Mutating a minibinder against a Bilophila wadsworthia M48 family metallopeptidase

Target metallopeptidase: MRRQKKFLASDEKIGQSVVTGRSQLIQLRVDSDDPETVHKQLFLWYKTQIQKHIAYRLAELCPRIPWLAAVPTWRVRTMRRRWGSCTGSGVITLNTHLIKAPPQCLDYVLLHEIAHLQEHNHSQRYYAVLERLLPNWKAVRRELEAWSPLVLN

Starting binder, 67 residues: MEKIKVLLEIGGKEYLLEVFYDPDNPEENRAIYQKIGGPAKEVPINRPFHPIQLPLPLDQFEKEFFQ

A model of the two together, with the target as the first chain:
């Protein structure tokens, strides 16, 4: 009697994460082995991870900033020379490469870009918030600067 | 020392990436790359690693198997 191979439904596993004790399992699937397709699919997975993390950190940080009325409009883009930027209209852009930096560096970049939403000459307000929310910010800034040549290349 | 295991199925073939990391000693971080059925290659991770954000050296993995 021949055993007929059953079709098992493939779980869609790209981006899945399972934590088991002291280890974490991630399952990624790319249907093509074409190098350009592999690169694009893995990059999209990276971008999704940083977007989730930014949204989480903004929800935590923004209510604790007394002069900030709402979570600002934000987006992610890949950048060559900076970790973030803020437009004149108040849109904050974060570098996708921040996923590779320590988490406190993300908080620093977010707070730094949010400071540009203040009116002129309110740098003392910015530093008061920074000292309260990220008291080790000077060390975090140094750490981020050290990471720039390793990550932005 | 903690571990992340990444199972990748690419073009119907299976790969394993294991990342070993210590948040307190990032210079000890390393990765093992393997196409299932083939030899494993162990390399140091040349950047600090954080388990929350995505510690995966996927660019090095791509260079190894898809260049």
């Amino acid at each position: 009697m021949r055993r007929q191979k059953k079709f098992l439904a493939s779980d869609e596993k790209i981006g899945q994460s399972v934590v088991t004790g002291r280890s974490q399992l991630i399952q990624l699937r790319v249907d093509s082995d074409d190098p350009e397709t592999v690169h694009k699919q893995l990059f999209l997975w990276y971008k999704t991870q940083i977007q989730k993390h930014i949204a989480y950190r903004l929800a935590e940080l923004c209510p604790r900033i007394p002069w900030l009325a709402a979570v600002p409009t934000w987006r992610v883009r890949t950048m060559r020379r900076r970790w973030g930027s803020c437009t004149g209209s108040g849109v904050i852009t974060l570098n996708t490469h921040l996923i590779k930096a320590p988490p406190q560096c993300l908080d620093y970049v977010l707070l730094h870009e949010i400071a540009h939403l203040q009116e002129h000459n309110h740098s003392q307000r910015y530093y008061a918030v920074l000292e309260r929310l990220l008291p080790n910010w000077k060390a975090v800034r140094r750490e981020l600067e050290a990471w720039s040549p390793l990550v932005l290349n | 020392m903690e571990k992340i295991k990444v199972l990748l199925e690419i073009g119907g073939k299976e790969y394993l990436l294991e990342v070993f990391y210590d948040p307190d000693n990032p210079e000890e971080n390393r990765a093992i790359y393997q196409k299932i059925g083939g030899p494993a290659k162990e390399v140091p991770i040349n950047r600090p690693f954080h388990p929350i954000q995505l510690p995966l050296p996927l660019d090095q993995f791509e260079k190894e198997f898809f260049q």

The site combines an exposed target strand with neighboring helices. The binder's first strand pairs with the target backbone from Gln24 to Val30, while its helix and flanking loops cover target residues including Val38, Leu42, Trp45, Tyr46 and Pro103. All structures and binding outcomes here are computed predictions, not measurements. Each mutant is made from the running best, and only improvements are carried forward.

The first mutant is Gly11Lys, just past the binder's first strand, where glycine makes a backbone hydrogen bond with target Val30. Predicted binding is greatly diminished. Lysine keeps that bond and meets target Ser32 and Asp33, but the binder shifts, suggesting that a long side chain fits poorly here.

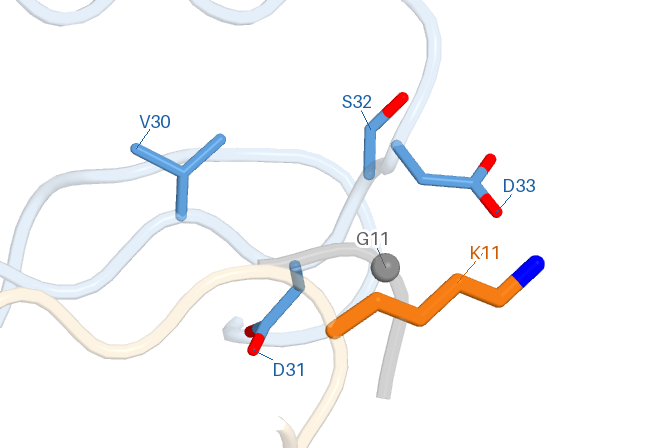
Gly11Lys beside target Val30 to Asp33, with the old residue gray, the new one orange and the target blue. Throughout, dashed lines are the polar contacts of just the one model drawn; a bond that most other predictions lack is treated as absent in the text.

Glu2Lys changes a strand residue that only grazes target Arg22. With it introduced, predicted affinity rises, and this becomes the running best. Lys2 rests against that arginine. Since both are positively charged, the contact offers no obvious explanation for the gain.

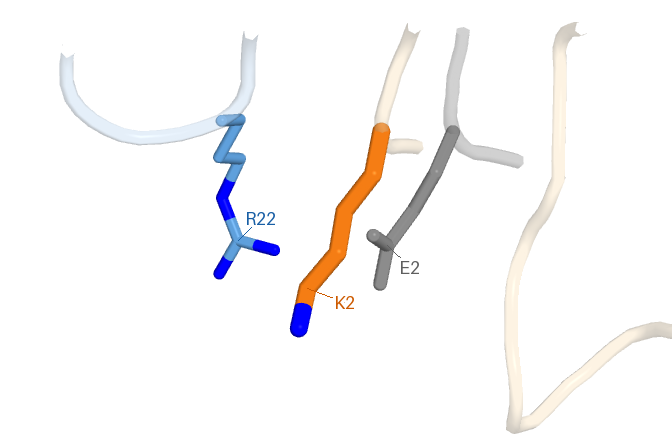
Glu2Lys beside target Arg22.

Glu62Leu replaces a helix residue that hydrogen-bonds to target His39 and lies against His39 and Leu42. Carrying it, the binder is predicted to bind about as well as the running best. Leucine touches the same residues without the hydrogen bond, while binder Phe66 gains a backbone bond to target His39, possibly compensating.

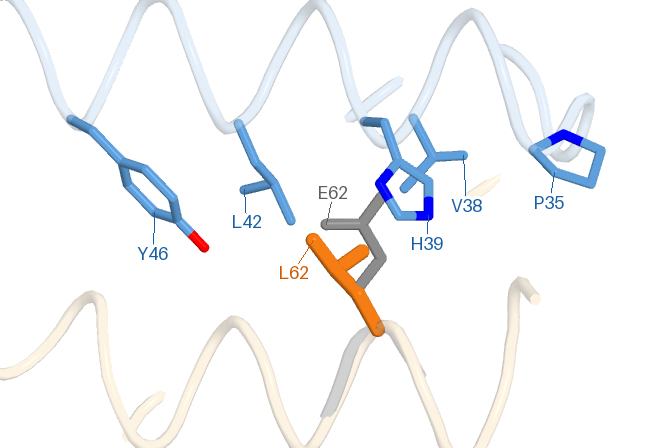
Glu62Leu among target Val38, His39 and Leu42.

Lys2Asn/Lys5Gly/Leu7Ile alters the pairing strand, where Lys2 touches target Arg22, Lys5 target Leu25, and Leu7 target Leu25 and Gln27. The model suggests that recognition is essentially unaffected. Gly5 loses its side-chain contact and Ile7 no longer reaches target Gln27, but their backbone bonds persist and may be what matters most.

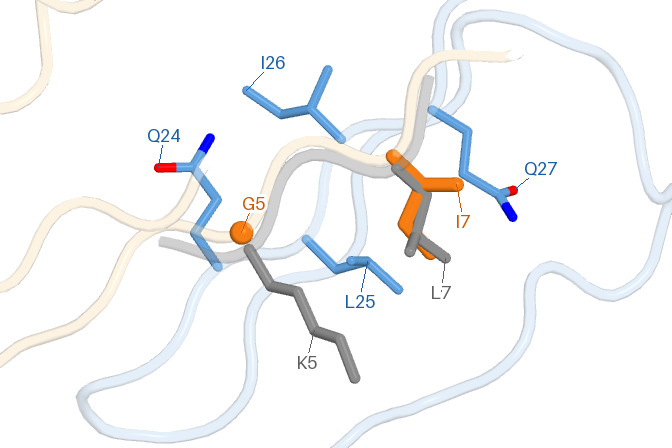
Leu7Ile and Lys5Gly opposite target Gln24 to Gln27.

Asn25Arg/Ile52Met changes a loop residue with no lasting target contact and a helix residue lying against target His53, Ile99 and Pro103. The predicted effect on binding is favorable, and both mutations are kept. Binder Arg25 finds no steady partner, and Met52 has the same neighbors as isoleucine. Flexible methionine may fit them better, though this mutant cannot separate the two changes.

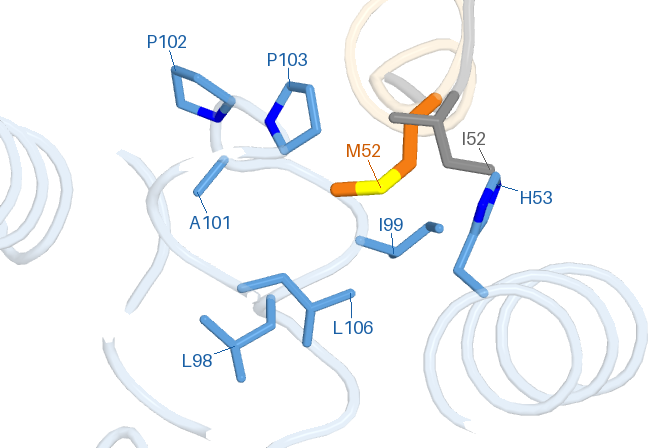
Ile52Met among target His53, Ile99, Pro103 and Leu106.

Here His50Phe/Pro57Tyr/Glu62Leu is examined. Binder loop residue His50 touches target Pro103; in the helix, Pro57 has no stable partner and Glu62 meets target His39 and Leu42. Modelled binding is enhanced, and all three mutations carry forward. Phe50 spans target Pro102 and Pro103, Tyr57 stays unengaged, and Leu62 keeps the same neighbors. Binder Met52 now reaches target Leu106, and binder Asp59 target Tyr46. Aromatic rings stack well on prolines, which may contribute, but the credit cannot be assigned.

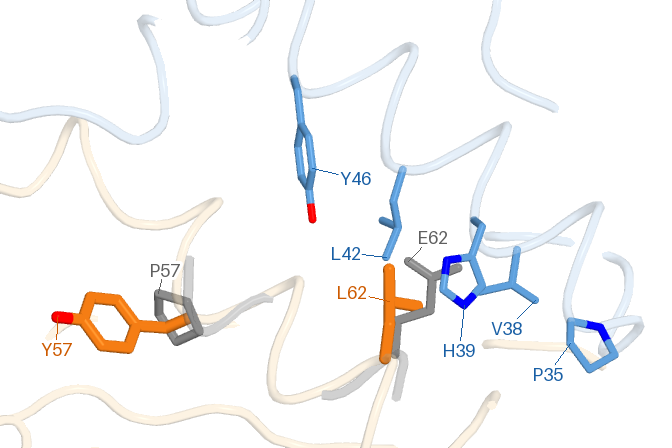
Glu62Leu and Pro57Tyr, with target His39, Leu42 and Tyr46.

Ile4Tyr/Leu7Asn/Ile10Arg returns to the strand. Ile4 brushes target Gln24 and Ile26, Leu7 pairs with the target backbone, and Ile10 sits against target Val30, Asp33 and Val38. With these mutations, predicted affinity falls sharply. No reliable bound arrangement emerges, so there are no contacts to read. Arginine in a largely nonpolar niche is one possible cause.

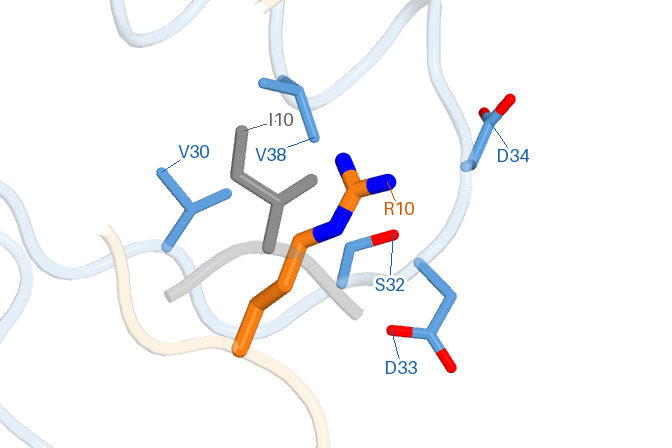
Ile10Arg near target Val30, Asp33 and Val38.

Phe50Tyr/Asp59Tyr changes the ring on target Pro102 and Pro103, along with a helix aspartate that hydrogen-bonds to target Tyr46 and forms a salt bridge with target Lys100. Carrying both, the binder is expected to bind far worse than the running best. It repositions, with Tyr50 bonding to target Glu143 and Tyr59 lying on target Val38, His39 and Leu42. Losing the aspartate's anchor may drive the move, though either mutation could contribute.

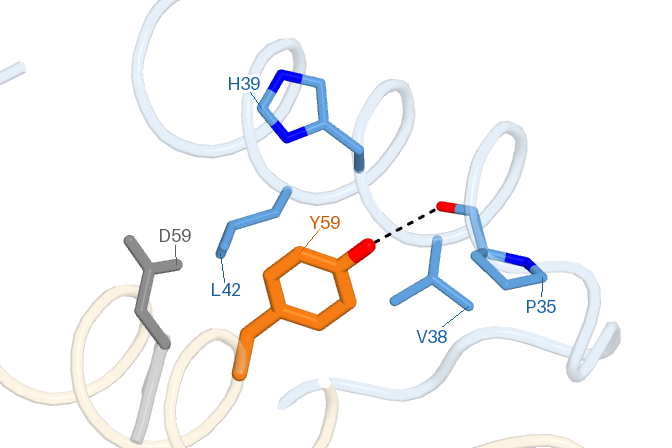
Asp59Tyr near target Pro35, Val38, His39 and Leu42, with the old binder laid onto the new pose.

In Lys5Glu/Gln53Asn, the original strand lysine touches target Leu25, while the helix glutamine bonds to the backbone of target Lys100 and lies along target Ala101, Pro102 and Trp147. The model suggests that the pair hinders recognition. Glu5 keeps only its backbone pairing, and Asn53 bonds to the target backbone at Ile99 and Ala101 without the former packing. Both shorter side chains probably cover less surface.

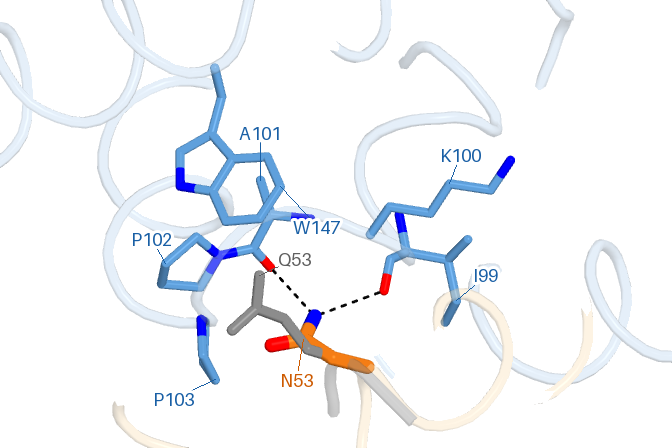
Gln53Asn beside target Ile99 to Pro103 and Trp147.

Gly11Tyr revisits the glycine bonded to target Val30. Its computed effect on binding is detrimental. Like lysine, tyrosine keeps the bond and reaches target Ser32 and Asp33, and here binder Ile10 loses contact with that aspartate. Two chemically different replacements both hurt, which points to bulk as the problem.

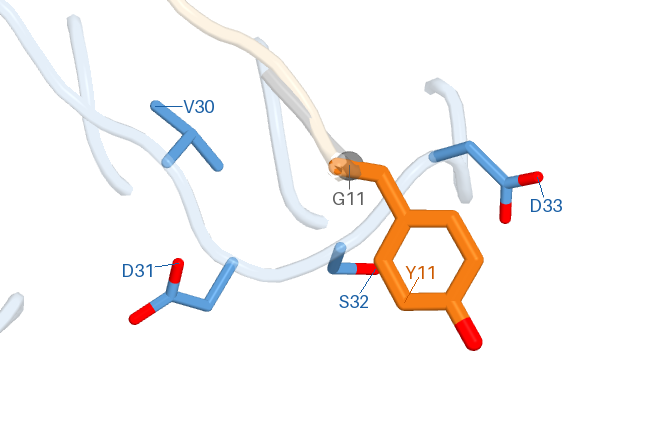
Gly11Tyr beside target Val30 to Asp33.

Here Asp59Glu is examined, lengthening the acid that links target Tyr46 and Lys100. Predicted binding is diminished. Glutamate preserves the salt bridge and still touches the tyrosine, but no longer hydrogen-bonds to it. Charge alone appears insufficient without aspartate's shorter reach.

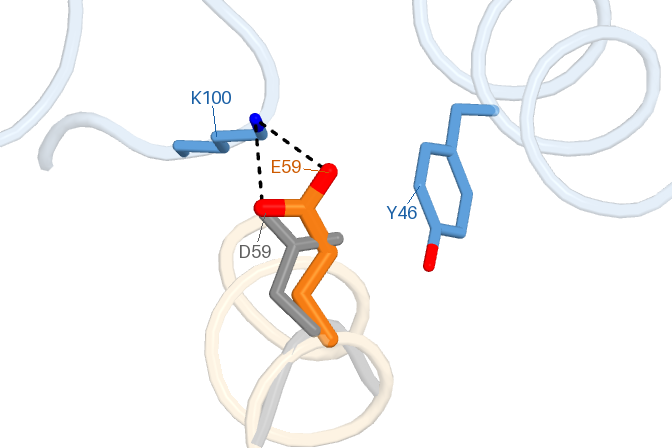
Asp59Glu with target Tyr46 and Lys100.

Asp59Gln puts a longer, neutral amide between the same target partners. With it introduced, modelled affinity drops steeply. Glutamine only skims target Tyr46 and makes no salt bridge, and binder Met52 and Gln53 lose some packing. The comparison with similarly sized glutamate suggests that the charge matters.

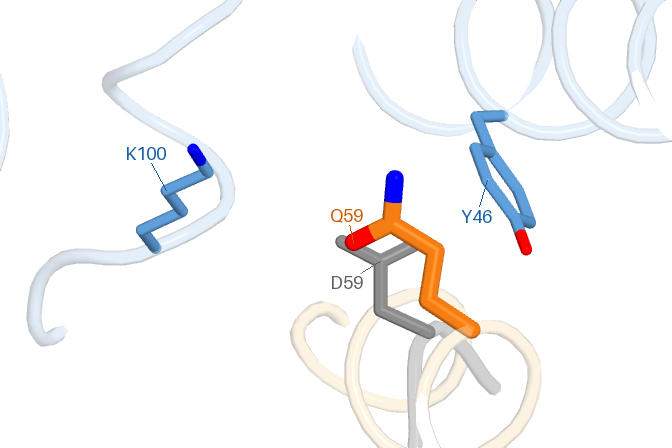
Asp59Gln with target Tyr46 and Lys100.

Met52Ile restores the starting residue where methionine touches target His53, Ile99, Pro103 and Leu106. Carrying it, the binder is predicted to bind worse than the running best. Isoleucine retains all but Leu106. This reversion isolates a benefit of methionine, probably the reach of its unbranched chain into the hydrophobic pocket.

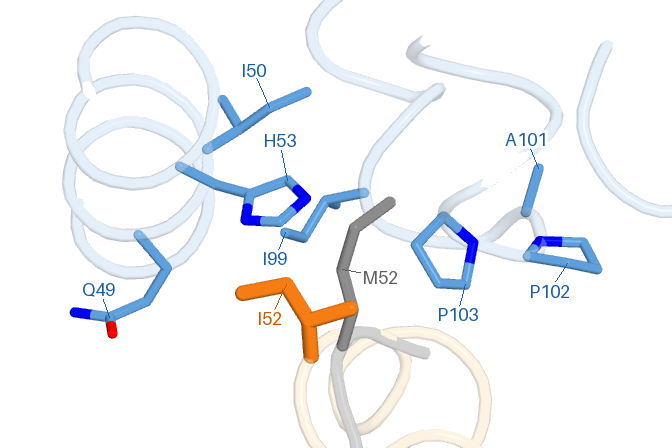
Met52Ile among target His53, Ile99 and Pro103.

Asp59Asn keeps the size of the residue bridging target Tyr46 and Lys100 but removes its charge. The model suggests that this severely hinders recognition. Asparagine still hydrogen-bonds to the tyrosine, yet the salt bridge is gone and binder Leu8 and Ile10 lose contacts. This close substitution is the clearest sign that the negative charge is important.

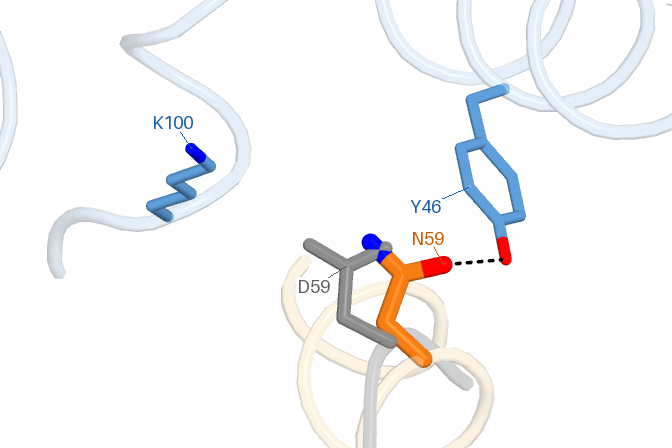
Asp59Asn with target Tyr46 and Lys100.

Phe50Leu replaces the loop ring covering target Pro102 and Pro103. The predicted effect on binding is strongly detrimental. Leucine touches only Pro103, and binder Met52 slips off target Leu106. A broad, flat face seems to suit the prolines better than a branched hydrophobic group.

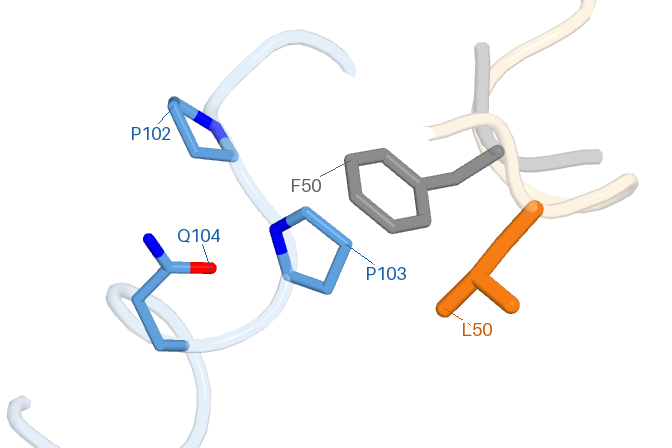
Phe50Leu against target Pro102, Pro103 and Gln104.

Next is Lys3Gln/Val6Leu, in the strand, where Lys3 pairs with the backbone of target Arg22 and Gln24, and Val6 rests on target Ile26 and Leu28. Computed binding is diminished. Those contacts survive, and Gln3 adds a hydrogen bond to target Ser23. Binder Asp59 loses its backbone bond to target Tyr46, but the local contacts do not explain the decline.

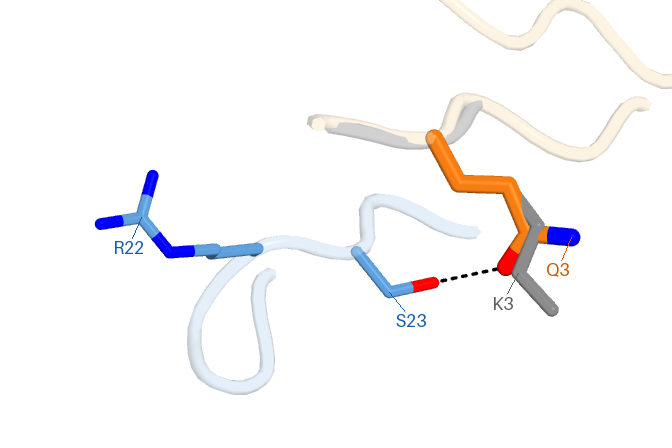
Lys3Gln beside target Arg22 and Ser23.

Arg47Val changes a loop residue that leans on target Trp147. With valine introduced, predicted affinity falls greatly. It makes no lasting target contact, probably because it is too short. Arginine can lay its long chain and flat, charged tip against an indole ring, which may help hold this edge of the interface.

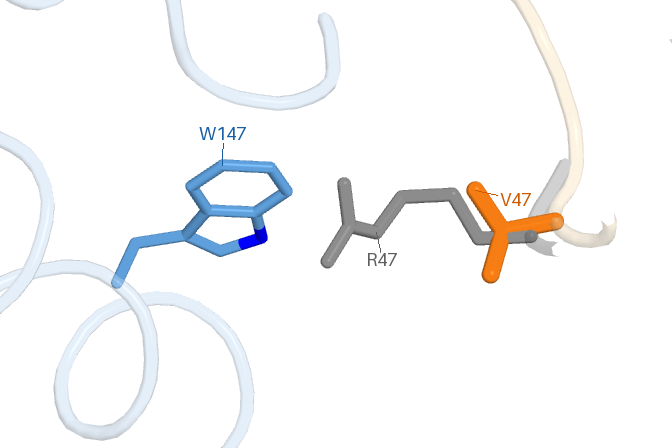
Arg47Val beside target Trp147.

Ile10Tyr/Asp59Leu alters both the strand residue on target Val30, Asp33 and Val38 and the helix link to target Tyr46 and Lys100. Carrying the pair, the binder is expected to bind much worse than the running best. Tyr10 spreads over the target loop from Ser32 to Asp34, while the binder shifts and Leu59 lands on target Val38 and His39. The missing acid could account for the loss, leaving the tyrosine's own effect unknown.

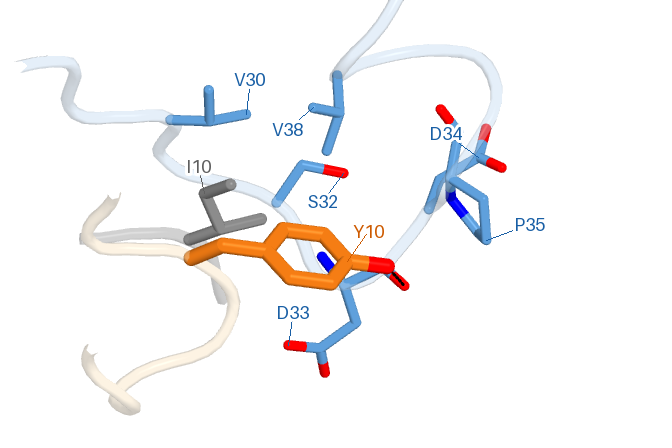
Ile10Tyr among target Val30, Ser32, Asp33 and Val38.

Leu58Tyr enlarges a helix residue seated on target Trp45 and Tyr46. The model suggests that it strongly hinders recognition. Tyrosine keeps both neighbors and adds target Leu28, but binder Asp59 loses its packing and backbone bond with target Tyr46. The larger ring may wedge the helix out of place.

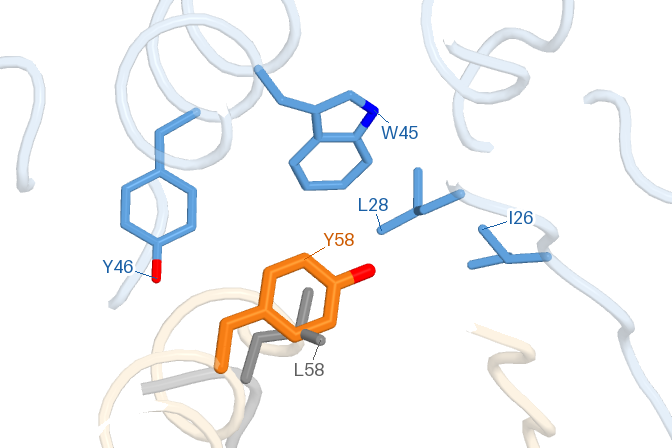
Leu58Tyr among target Ile26, Leu28, Trp45 and Tyr46.

The best design overall is Glu2Lys/Asn25Arg/His50Phe/Ile52Met/Pro57Tyr/Glu62Leu, which is predicted to bind far better than the starting binder.

Final binder: MKKIKVLLEIGGKEYLLEVFYDPDRPEENRAIYQKIGGPAKEVPINRPFFPMQLPLYLDQFLKEFFQ

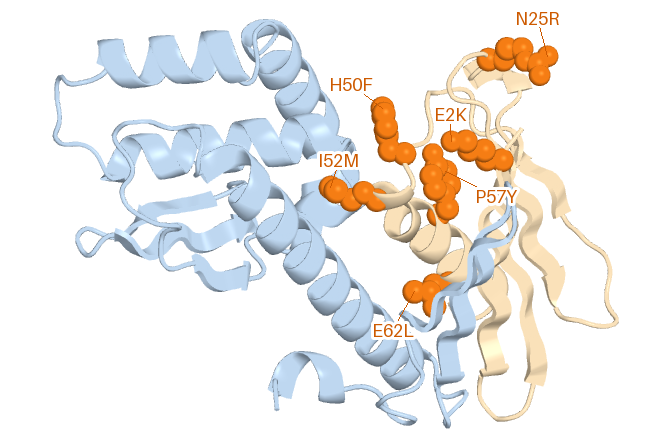
The final complex, with the target pale blue, the binder pale orange and side chains that differ from the start as orange spheres.

The predictions favor a binder that pairs a strand with the target backbone from Arg22 to Val30 and fits a helix closely against target Tyr46 and the stretch from Ile99 to Pro103. The clearest preference is for aspartate at binder position 59, whose length appears to suit target Tyr46 and whose charge complements target Lys100. Nearby, the favored binder residues are Phe50 over the target's prolines, flexible Met52 reaching target Leu106, long Arg47 on target Trp147, and moderately sized Leu58 on target Trp45 and Tyr46. Support for binder Val6, Ile10 and Gln53 is less direct, since they change only alongside other residues.

Binder position 62 accepts glutamate or leucine, and positions 2, 5 and 7 tolerate some change while the backbone pairing holds. The predictions disfavor bulk at binder positions 11 and 58, a neutral or longer residue at 59, and smaller branched side chains at 47, 50 and 52. An added local contact is not enough by itself, as several mutants gain one while loosening the interface elsewhere.